Minibinder variants against a ketosteroid isomerase-like protein

The target was a ketosteroid isomerase-like protein from Pseudomonadota, possibly a single domain of it. Its site comprised the C-terminal helix and neighbouring, mostly nonpolar, surfaces.

Target sequence: MYDFHEPAATYQVPTAAQIAAAQDWVARFEARWARPDADALRDLMHPETRNLIPPMAAPGDREAVVEHFRGVLAMLPDFVLRVVRWAPVGDTVIIEWEGAATVAGKPLTWRGVDRISLRGDKMYEGQVYWDTRGLAERIGAAMAA

Starting 83-residue minibinder: VYSYDEIIFMQVFGLLKYSAQIKAAKTKEEKEKILAEFKDFLGKMSDEVEKLNAALPNPSEEDTKAVFDYKDMAYEVAKKLVQ

Structure prediction before any mutation:
């Protein structure tokens, strides 16, 4: 059972400080993913970070997230993410992003959403939402062509 | 225990990894060895779907078929790189 923070159903109006923190974190997120380096991702994460990245069944800690993306970058060396749009809700930021990589000489792009709850200037909790089966299908089709 | 989506994802990303190794290998003999290693990896993924199905109250026939379809596709793609 994951012990993630459950926000209230009503909109949590962010304070000016929360907006500034979200804006700063989103800018650093985008910078880290424009020229990815798995070790540099630690800069975004609190030491006690928990992040659930489907299709994984359970949240990883900070080092598990770094190792996960080290593997991704080894297989897709030109993998990048860019921010499409974002919105703050209290201490949390919702980020729509677009991933891009080259597979078998073909560019692929896909979209997803991160829910990122901040503590100070670091992610403390994260949840990724994306179509993992759809991406696997597109990679398989590119490789089979 | 991995989910169906995790197993499919691992098979497809395994295809990326092993394909790069096959392409980098300098002899057909080395390529064939890497292909055999990939086949063993895919066999382990078949074991994982069997473990998952045994653990589920209602195993998905559709998802199980998808796992084996991706296994077959991945092997055929890698096999062509050896030829």
């Amino acid at each position: 059972m994951y012990d993630f923070h459950e926000p209230a159903a009503t909109y949590q109006v962010p304070t000016a400080a929360q907006i500034a923190a979200a804006q700063d974190w989103v800018a650093r997120f985008e910078a880290r993913w424009a020229r990815p380096d798995a070790d540099a991702l630690r800069d975004l994460m609190h030491p006690e970070t928990r992040n659930l990245i489907p299709p994984m069944a359970a949240p990883g800690d900070r080092e598990a997230v770094v190792e996960h993306f080290r593997g991704v970058l080894a297989m897709l060396p030109d993998f990048v993410l860019r921010v499409v749009r974002w919105a703050p809700v209290g201490d949390t930021v919702i980020i729509e992003w677009e991933g891009a990589a080259t597979v078998a000489g073909k560019p692929l792009t896909w979209r997803g959403v991160d829910r990122i709850s901040l503590r100070g200037d670091k992610m403390y909790e994260g949840q990724v939402y994306w179509d993992t089966r759809g991406l696997a299908e597109r990679i398989g089709a590119a490789m089979a062509a | 225990v991995y989910s169906y989506d995790e197993i499919i994802f691992m098979q497809v990303f395994g295809l990326l990894k092993y394909s790069a190794q096959i392409k980098a290998a300098k002899t057909k003999e080395e390529k064939e060895k890497i292909l055999a290693e990939f086949k063993d990896f895919l066999g382990k993924m078949s074991d994982e779907v069997e473990k998952l199905n045994a653990a589920l109250p209602n195993p998905s026939e559709e998802d199980t078929k998808a796992v084996f379809d991706y296994k077959d596709m991945a092997y055929e793609v890698a096999k062509k790189l050896v030829q």

Binder helix 1 ran from target Pro55 and Arg133 to a hydrophobic patch of Met75, Leu76, Ile139 and Met143, while binder helix 3 lay against the target's C-terminal helix. All structures and binding changes here were computed, not measured. Each design was made from the best one so far, called the reference, and compared with it.

1. The D5W/V77L variant, set against the starting reference, was predicted to be a much weaker binder. Binder Asp5 had formed a salt bridge with target Arg133, whereas the neutral tryptophan only rested against it. Binder Leu77 kept valine's contacts with target Met143 and Ala144, but binder Ile8 lost target Arg133 and binder Tyr70 lost target Glu137. The missing charge pair probably contributed.

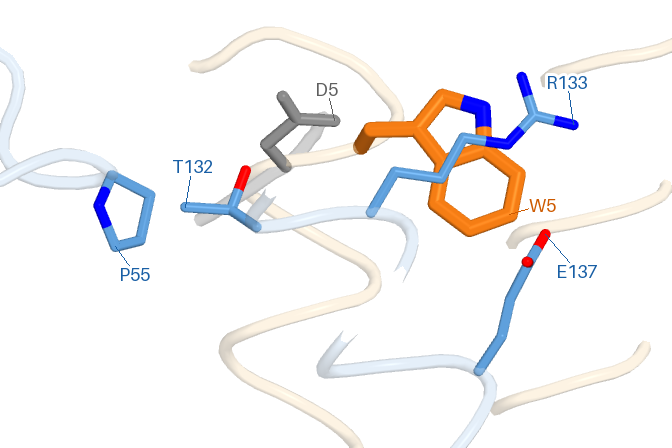
D5W near target Arg133 and Glu137, with the old side chain gray, the new one orange and target residues blue. Here and below, any dashes link polar atoms that lie close in one sampled model; some don't hold up in repeat predictions, and the text doesn't count them.

2. With F13L/L16E, modelled binding was weaker than the reference's. Binder Phe13 and Leu16 had both reached target Leu76 and Ile139. Their replacements kept only target Met75 and Met143, respectively. A carboxylate likely suited this greasy patch poorly, and a new hydrogen bond from binder Ser3 to the target Pro55 backbone did not compensate.

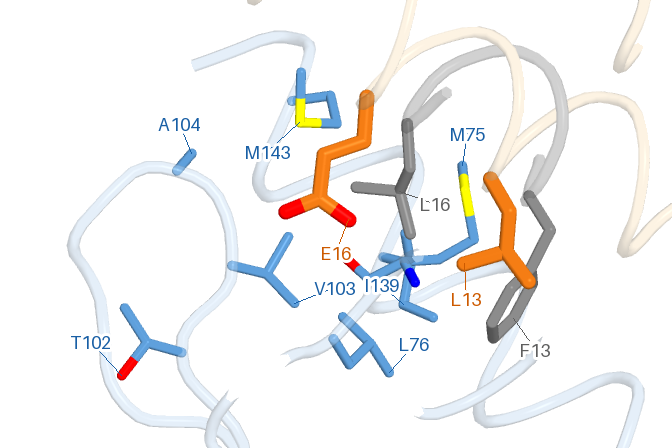
F13L/L16E beside target Met75, Leu76, Ile139 and Met143.

3. S3F/F13M was a large predicted improvement and became the reference. Neither serine nor phenylalanine at binder loop position 3 held a lasting target contact, and binder Met13 kept only target Met75. However, binder Glu6 gained a hydrogen bond to target Thr132, and binder Phe9 reached target Leu135 and Ala136. Flexible methionine may have let helix 1 settle better, although neither mutation was tested alone.

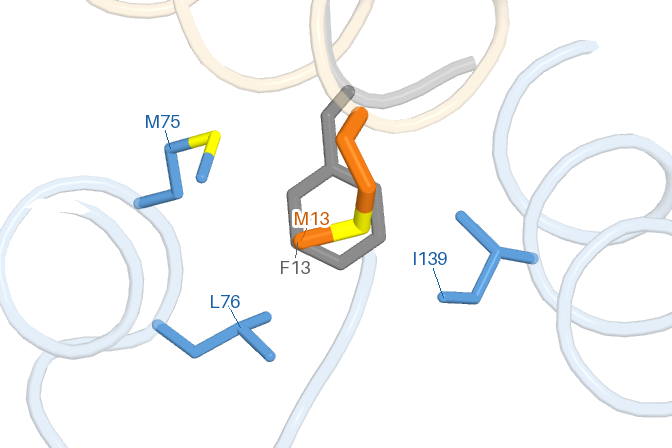
F13M beside target Met75, Leu76 and Ile139.

4. D5E/M13I, compared with the new reference, was predicted to reduce affinity sharply. Binder Glu5 kept the negative charge but not the salt bridge to target Arg133, which also lost binder Asp63 and Ile8. Binder Ile13 still met target Met75, while the hydrogen bond from binder Glu6 disappeared. The longer acid may have disturbed the arrangement around the arginine.

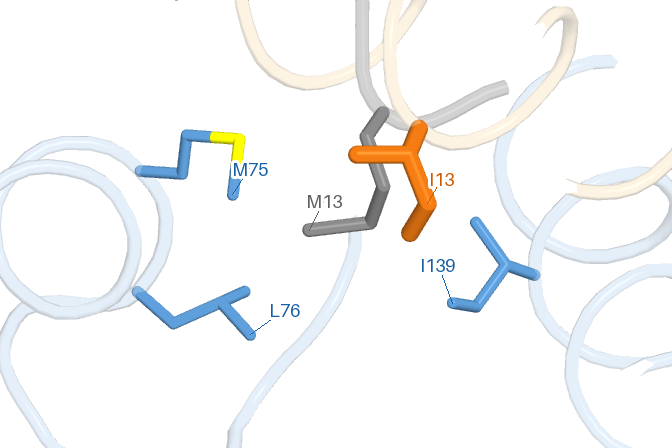
M13I beside target Met75, Leu76 and Ile139.

5. The L16F/K17A variant was modelled as a far weaker binder than the reference. Binder Phe16 gave up target Ile139, kept Met143 and reached Met75, Leu76 and Val103. Binder Lys17 had lain against target Met75, which alanine scarcely reached. The ring's wider reach apparently did not make up for a poorer fit or the loss of lysine's long aliphatic stem.

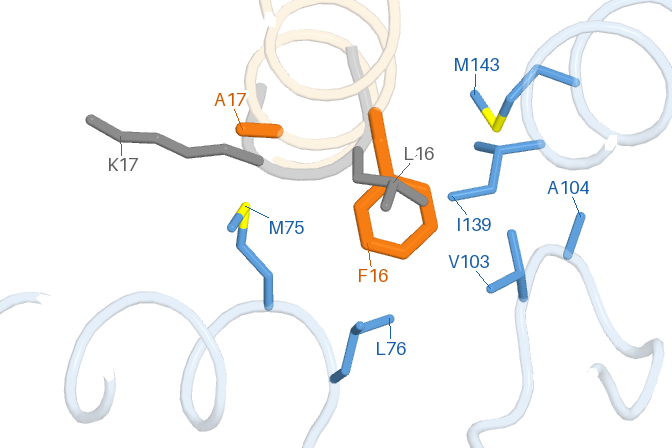
L16F/K17A among target Met75, Leu76, Val103, Ile139 and Met143.

6. The V1Y/M73T design was expected to bind much more weakly than the reference. Binder Val1 had only grazed target Ala57, and tyrosine found no stable partner. On binder helix 3, Met73 had reached target Ala144, but the short, polar threonine did not, which may have loosened that helix. Binder Glu6 also lost its hydrogen bond.

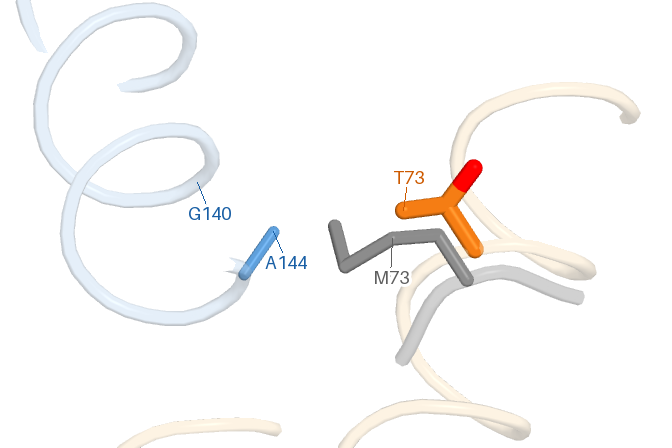
M73T opposite target Gly140 and Ala144.

7. V1E/E6L was a large predicted regression from the reference. Binder Glu1 made no lasting contact. Binder Leu6 touched target Pro55 and Met56, but its side chain could not hydrogen bond to Thr132. Binder Phe9 lost target Thr132 and Leu135, and binder Tyr2 lost target Ala57, suggesting that the glutamate had helped position its neighbours.

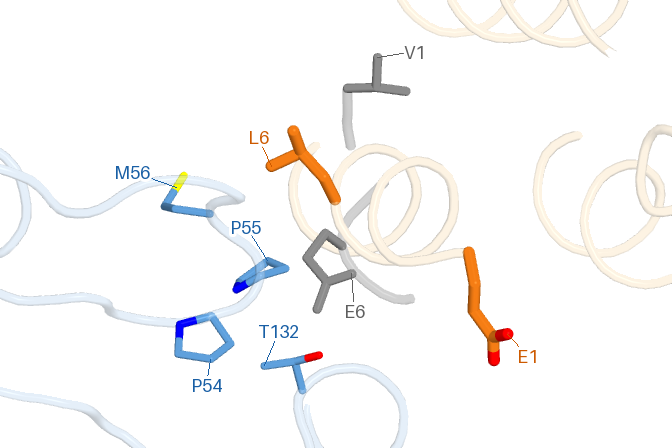
V1E/E6L near target Pro55, Met56 and Thr132.

8. E6L/F9V was predicted to lower affinity greatly relative to the reference. It removed both the hydrogen-bonding group of binder Glu6 and the ring of binder Phe9, which had sat among target Pro55, Trp130, Thr132, Leu135 and Ala136. The binder could not be placed reliably on the target, so its new contacts were unknown.

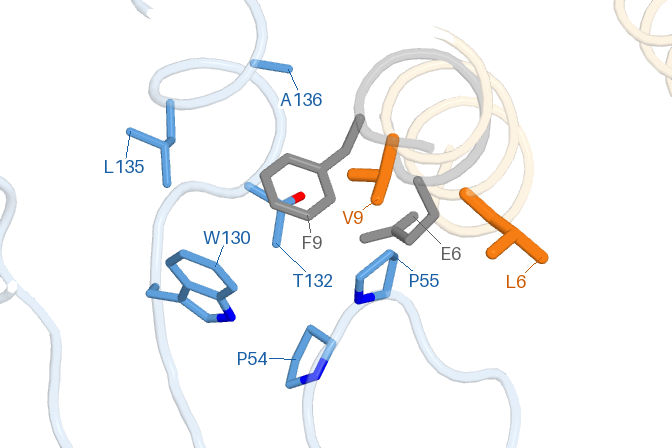
E6L/F9V with target Pro55, Trp130, Thr132, Leu135 and Ala136.

9. The L16Y/M73I variant, set against the reference, was computed to be a much weaker binder. Like phenylalanine before it, binder Tyr16 traded target Ile139 for Met75, Leu76 and Val103. Binder Ile73 lost methionine's contact with target Ala144. Position 16 seemed to suit leucine better than a ring, though both aromatics came with a second mutation.

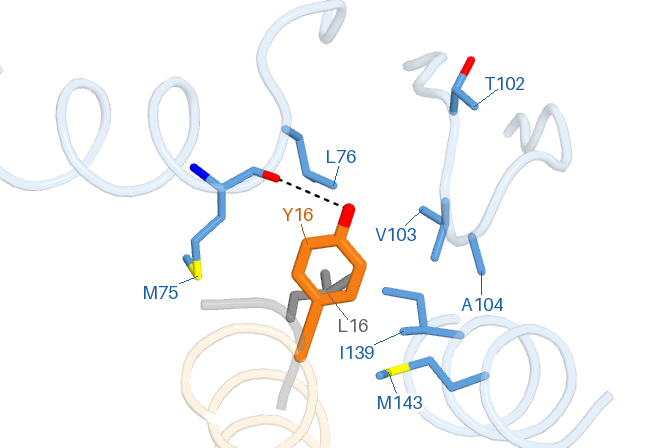
L16Y among target Met75, Leu76, Val103, Ile139 and Met143.

10. With M10N/M73L, predicted binding was weaker than the reference's. Binder Met10 had rested on target Pro55, which asparagine only brushed. Binder Leu73 left target Ala144 for a marginal contact with Gly140, and binder Glu6 lost its hydrogen bond. Both methionines plausibly supplied a nonpolar reach that shorter side chains lacked.

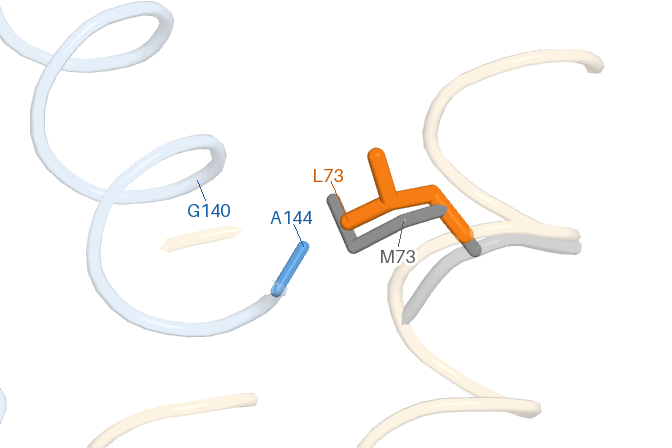
M73L opposite target Gly140 and Ala144.

11. E6M/K17L was a steep computed regression from the reference. Binder Leu17 preserved the contact with target Met75, and binder Met6 stayed on target Pro55 but could not replace the hydrogen bond to Thr132. Binder Phe9 lost target Leu135 and Ala136, and binder Tyr2 lost target Ala57, resembling the losses in design 7.

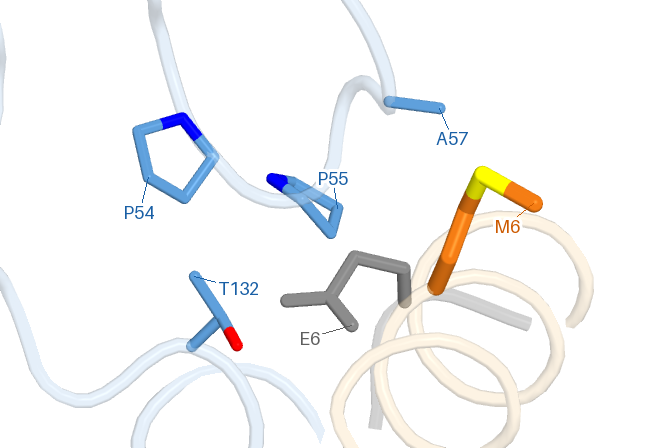
E6M near target Pro55, Ala57 and Thr132.

12. D5E/A66T, compared with the reference, was predicted to reduce affinity. Binder position 66 only skimmed target Arg133 as either alanine or threonine. Binder Glu5 again touched that arginine without a salt bridge, and binder Glu6 again lost its hydrogen bond. Together with design 4, this suggested that the acid's length mattered as well as its charge.

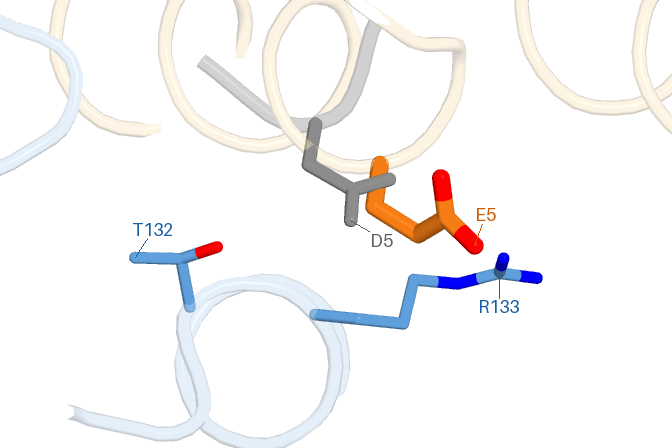
D5E beside target Thr132 and Arg133.

13. The F9S/L16V variant was a weaker binder than the reference in the prediction. Binder Ser9 lost target Trp130 and Leu135 and hardly reached Pro55, Thr132 and Ala136, probably leaving the ring's pocket underfilled. Binder Val16 exchanged target Ile139 for Met75. A new contact between binder Met13 and target Leu76 did not offset these changes.

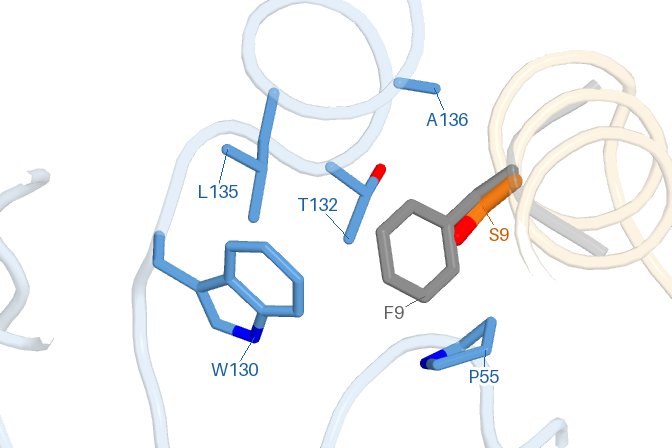
F9S among target Pro55, Trp130, Thr132, Leu135 and Ala136.

14. The L15W/Y70N design was modelled to bind about as strongly as the reference, which was retained. Binder Leu15 had touched only target Met143, while tryptophan also covered Gly140 and Ala144. Binder Asn70 lost tyrosine's contact with target Glu137. A gain and a loss may have cancelled, or neither may have mattered much.

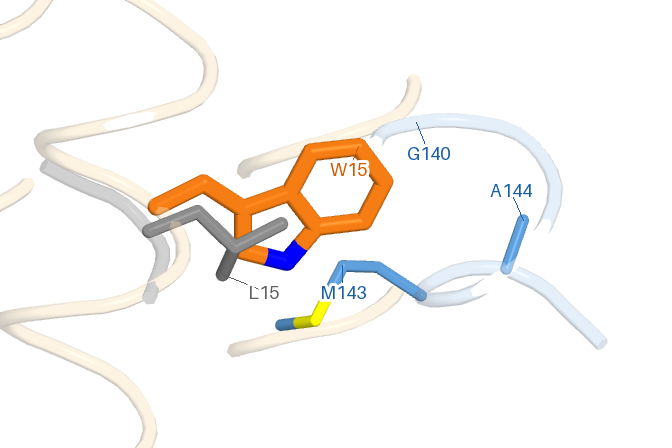
L15W opposite target Gly140, Met143 and Ala144.

15. Y2F/L15V was a large predicted step down from the reference. Binder Phe2 still met target Ala57 without the hydroxyl, and the smaller binder Val15 still met target Met143. Elsewhere, binder Met73 gained target Gly140 and binder Glu6 lost its hydrogen bond. Contacts at the mutated positions did not explain the drop.

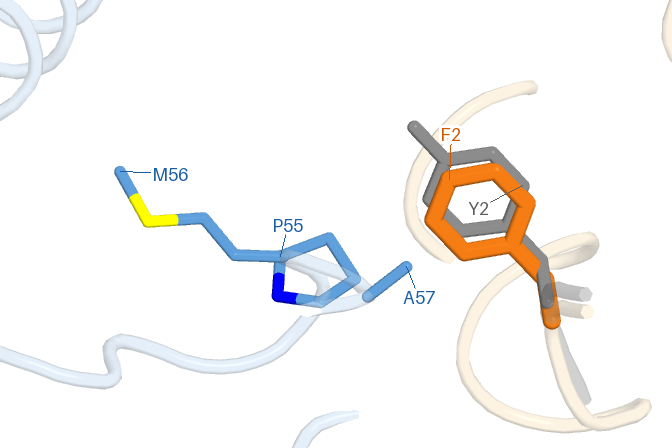
Y2F beside target Pro55, Met56 and Ala57.

16. K17T/D63T was predicted to cut affinity sharply relative to the reference. Binder Asp63 had formed a salt bridge from helix 3 to target Arg133, and neutral threonine held no contact there. Binder Thr17 only grazed target Met75. Binder Met13 gained target Ile139, but binder Glu6 lost its hydrogen bond. Both ends of the interface had probably loosened.

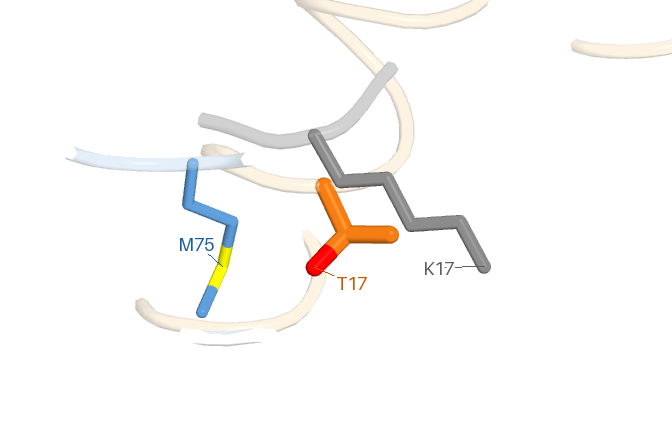
K17T beside target Met75.

17. The F9Y/V12A variant was predicted to be a stronger binder than the reference and replaced it. Binder Tyr9 kept all of phenylalanine's partners, and binder Ala12 still touched target Ala136 and Ile139. Binder Leu16 gained target Met75, while binder Tyr70 settled against target Ala136 and hydrogen bonded to its backbone. The smaller alanine may have made room for that approach, but the two mutations were not separated.

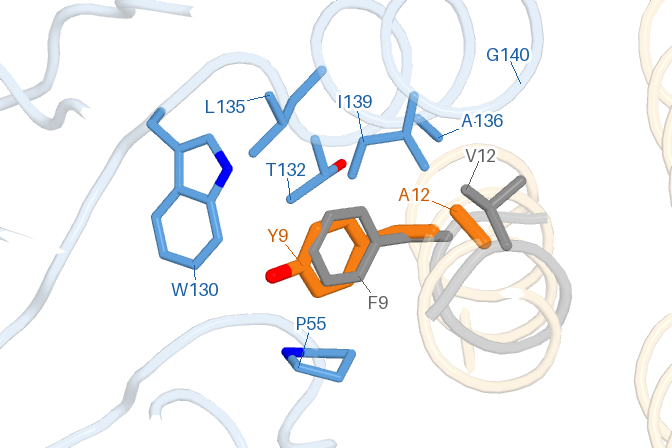
F9Y/V12A among target Pro55, Trp130, Thr132, Ala136 and Ile139.

18. With I8Q/Y70V, computed binding was much weaker than the new reference's. Binder Tyr70 had lain against target Ala136 and Gly140 and hydrogen bonded to their backbone. Valine, short and without a hydroxyl, lost all of this, a likely source of the decline. Binder Gln8 kept isoleucine's contact with target Arg133, but binder Glu6 lost its hydrogen bond.

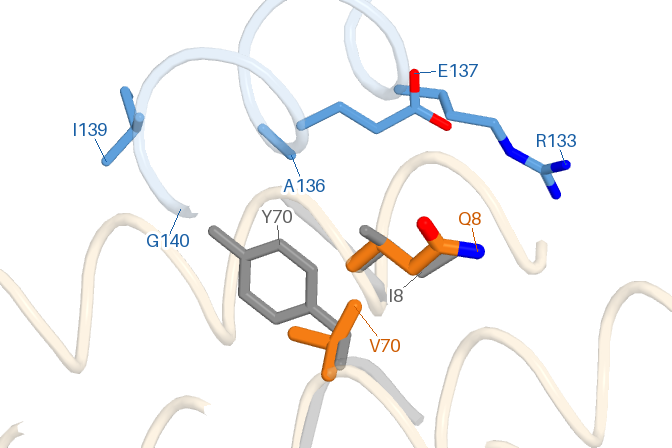
I8Q/Y70V near target Arg133, Ala136 and Gly140.

The best design overall was design 17, which carried S3F/F9Y/V12A/F13M. It was predicted to bind far better than the start, and its interface was modelled with confidence.

Final sequence: VYFYDEIIYMQAMGLLKYSAQIKAAKTKEEKEKILAEFKDFLGKMSDEVEKLNAALPNPSEEDTKAVFDYKDMAYEVAKKLVQ

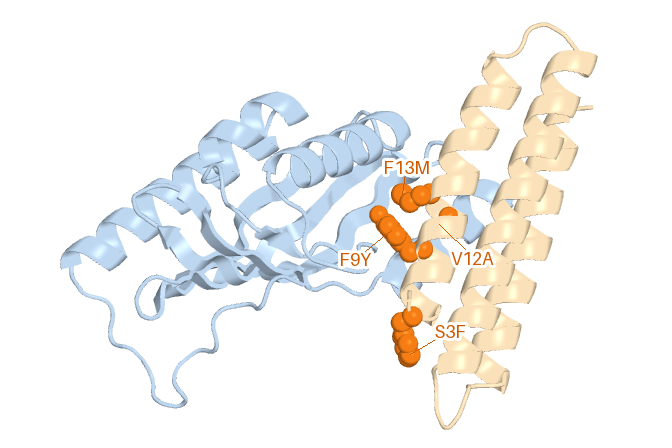
The final complex, with the target pale blue, the binder pale orange and the S3F/F9Y/V12A/F13M side chains as orange spheres.

Because mutations came in pairs, the preferences of single positions remained inferences. At the centre, the predictions favored an aromatic ring at binder position 9, among target Pro55, Trp130 and Leu135, with the best result from tyrosine paired with a small Ala12. Toward the hydrophobic patch they favored binder Leu16, a long Lys17 and a flexible Met13, the last paired with Phe3 in the loop. Binder Met10 and Met73 supplied nonpolar reach at the edges, and position 15 tolerated tryptophan alongside Y70N.

The favored polar contacts were salt bridges from binder Asp5 and Asp63 to target Arg133, a hydrogen bond from binder Glu6 to target Thr132 and, once F9Y/V12A was present, hydrogen bonds from binder Tyr70 to the target helix backbone. The Glu6 bond vanished in many poorer designs, even with distant mutations. On the binder, the predictions argued against lengthening or neutralising Asp5, making position 6 nonpolar, shrinking position 9, shortening Met73, or putting a ring or an acid at position 16.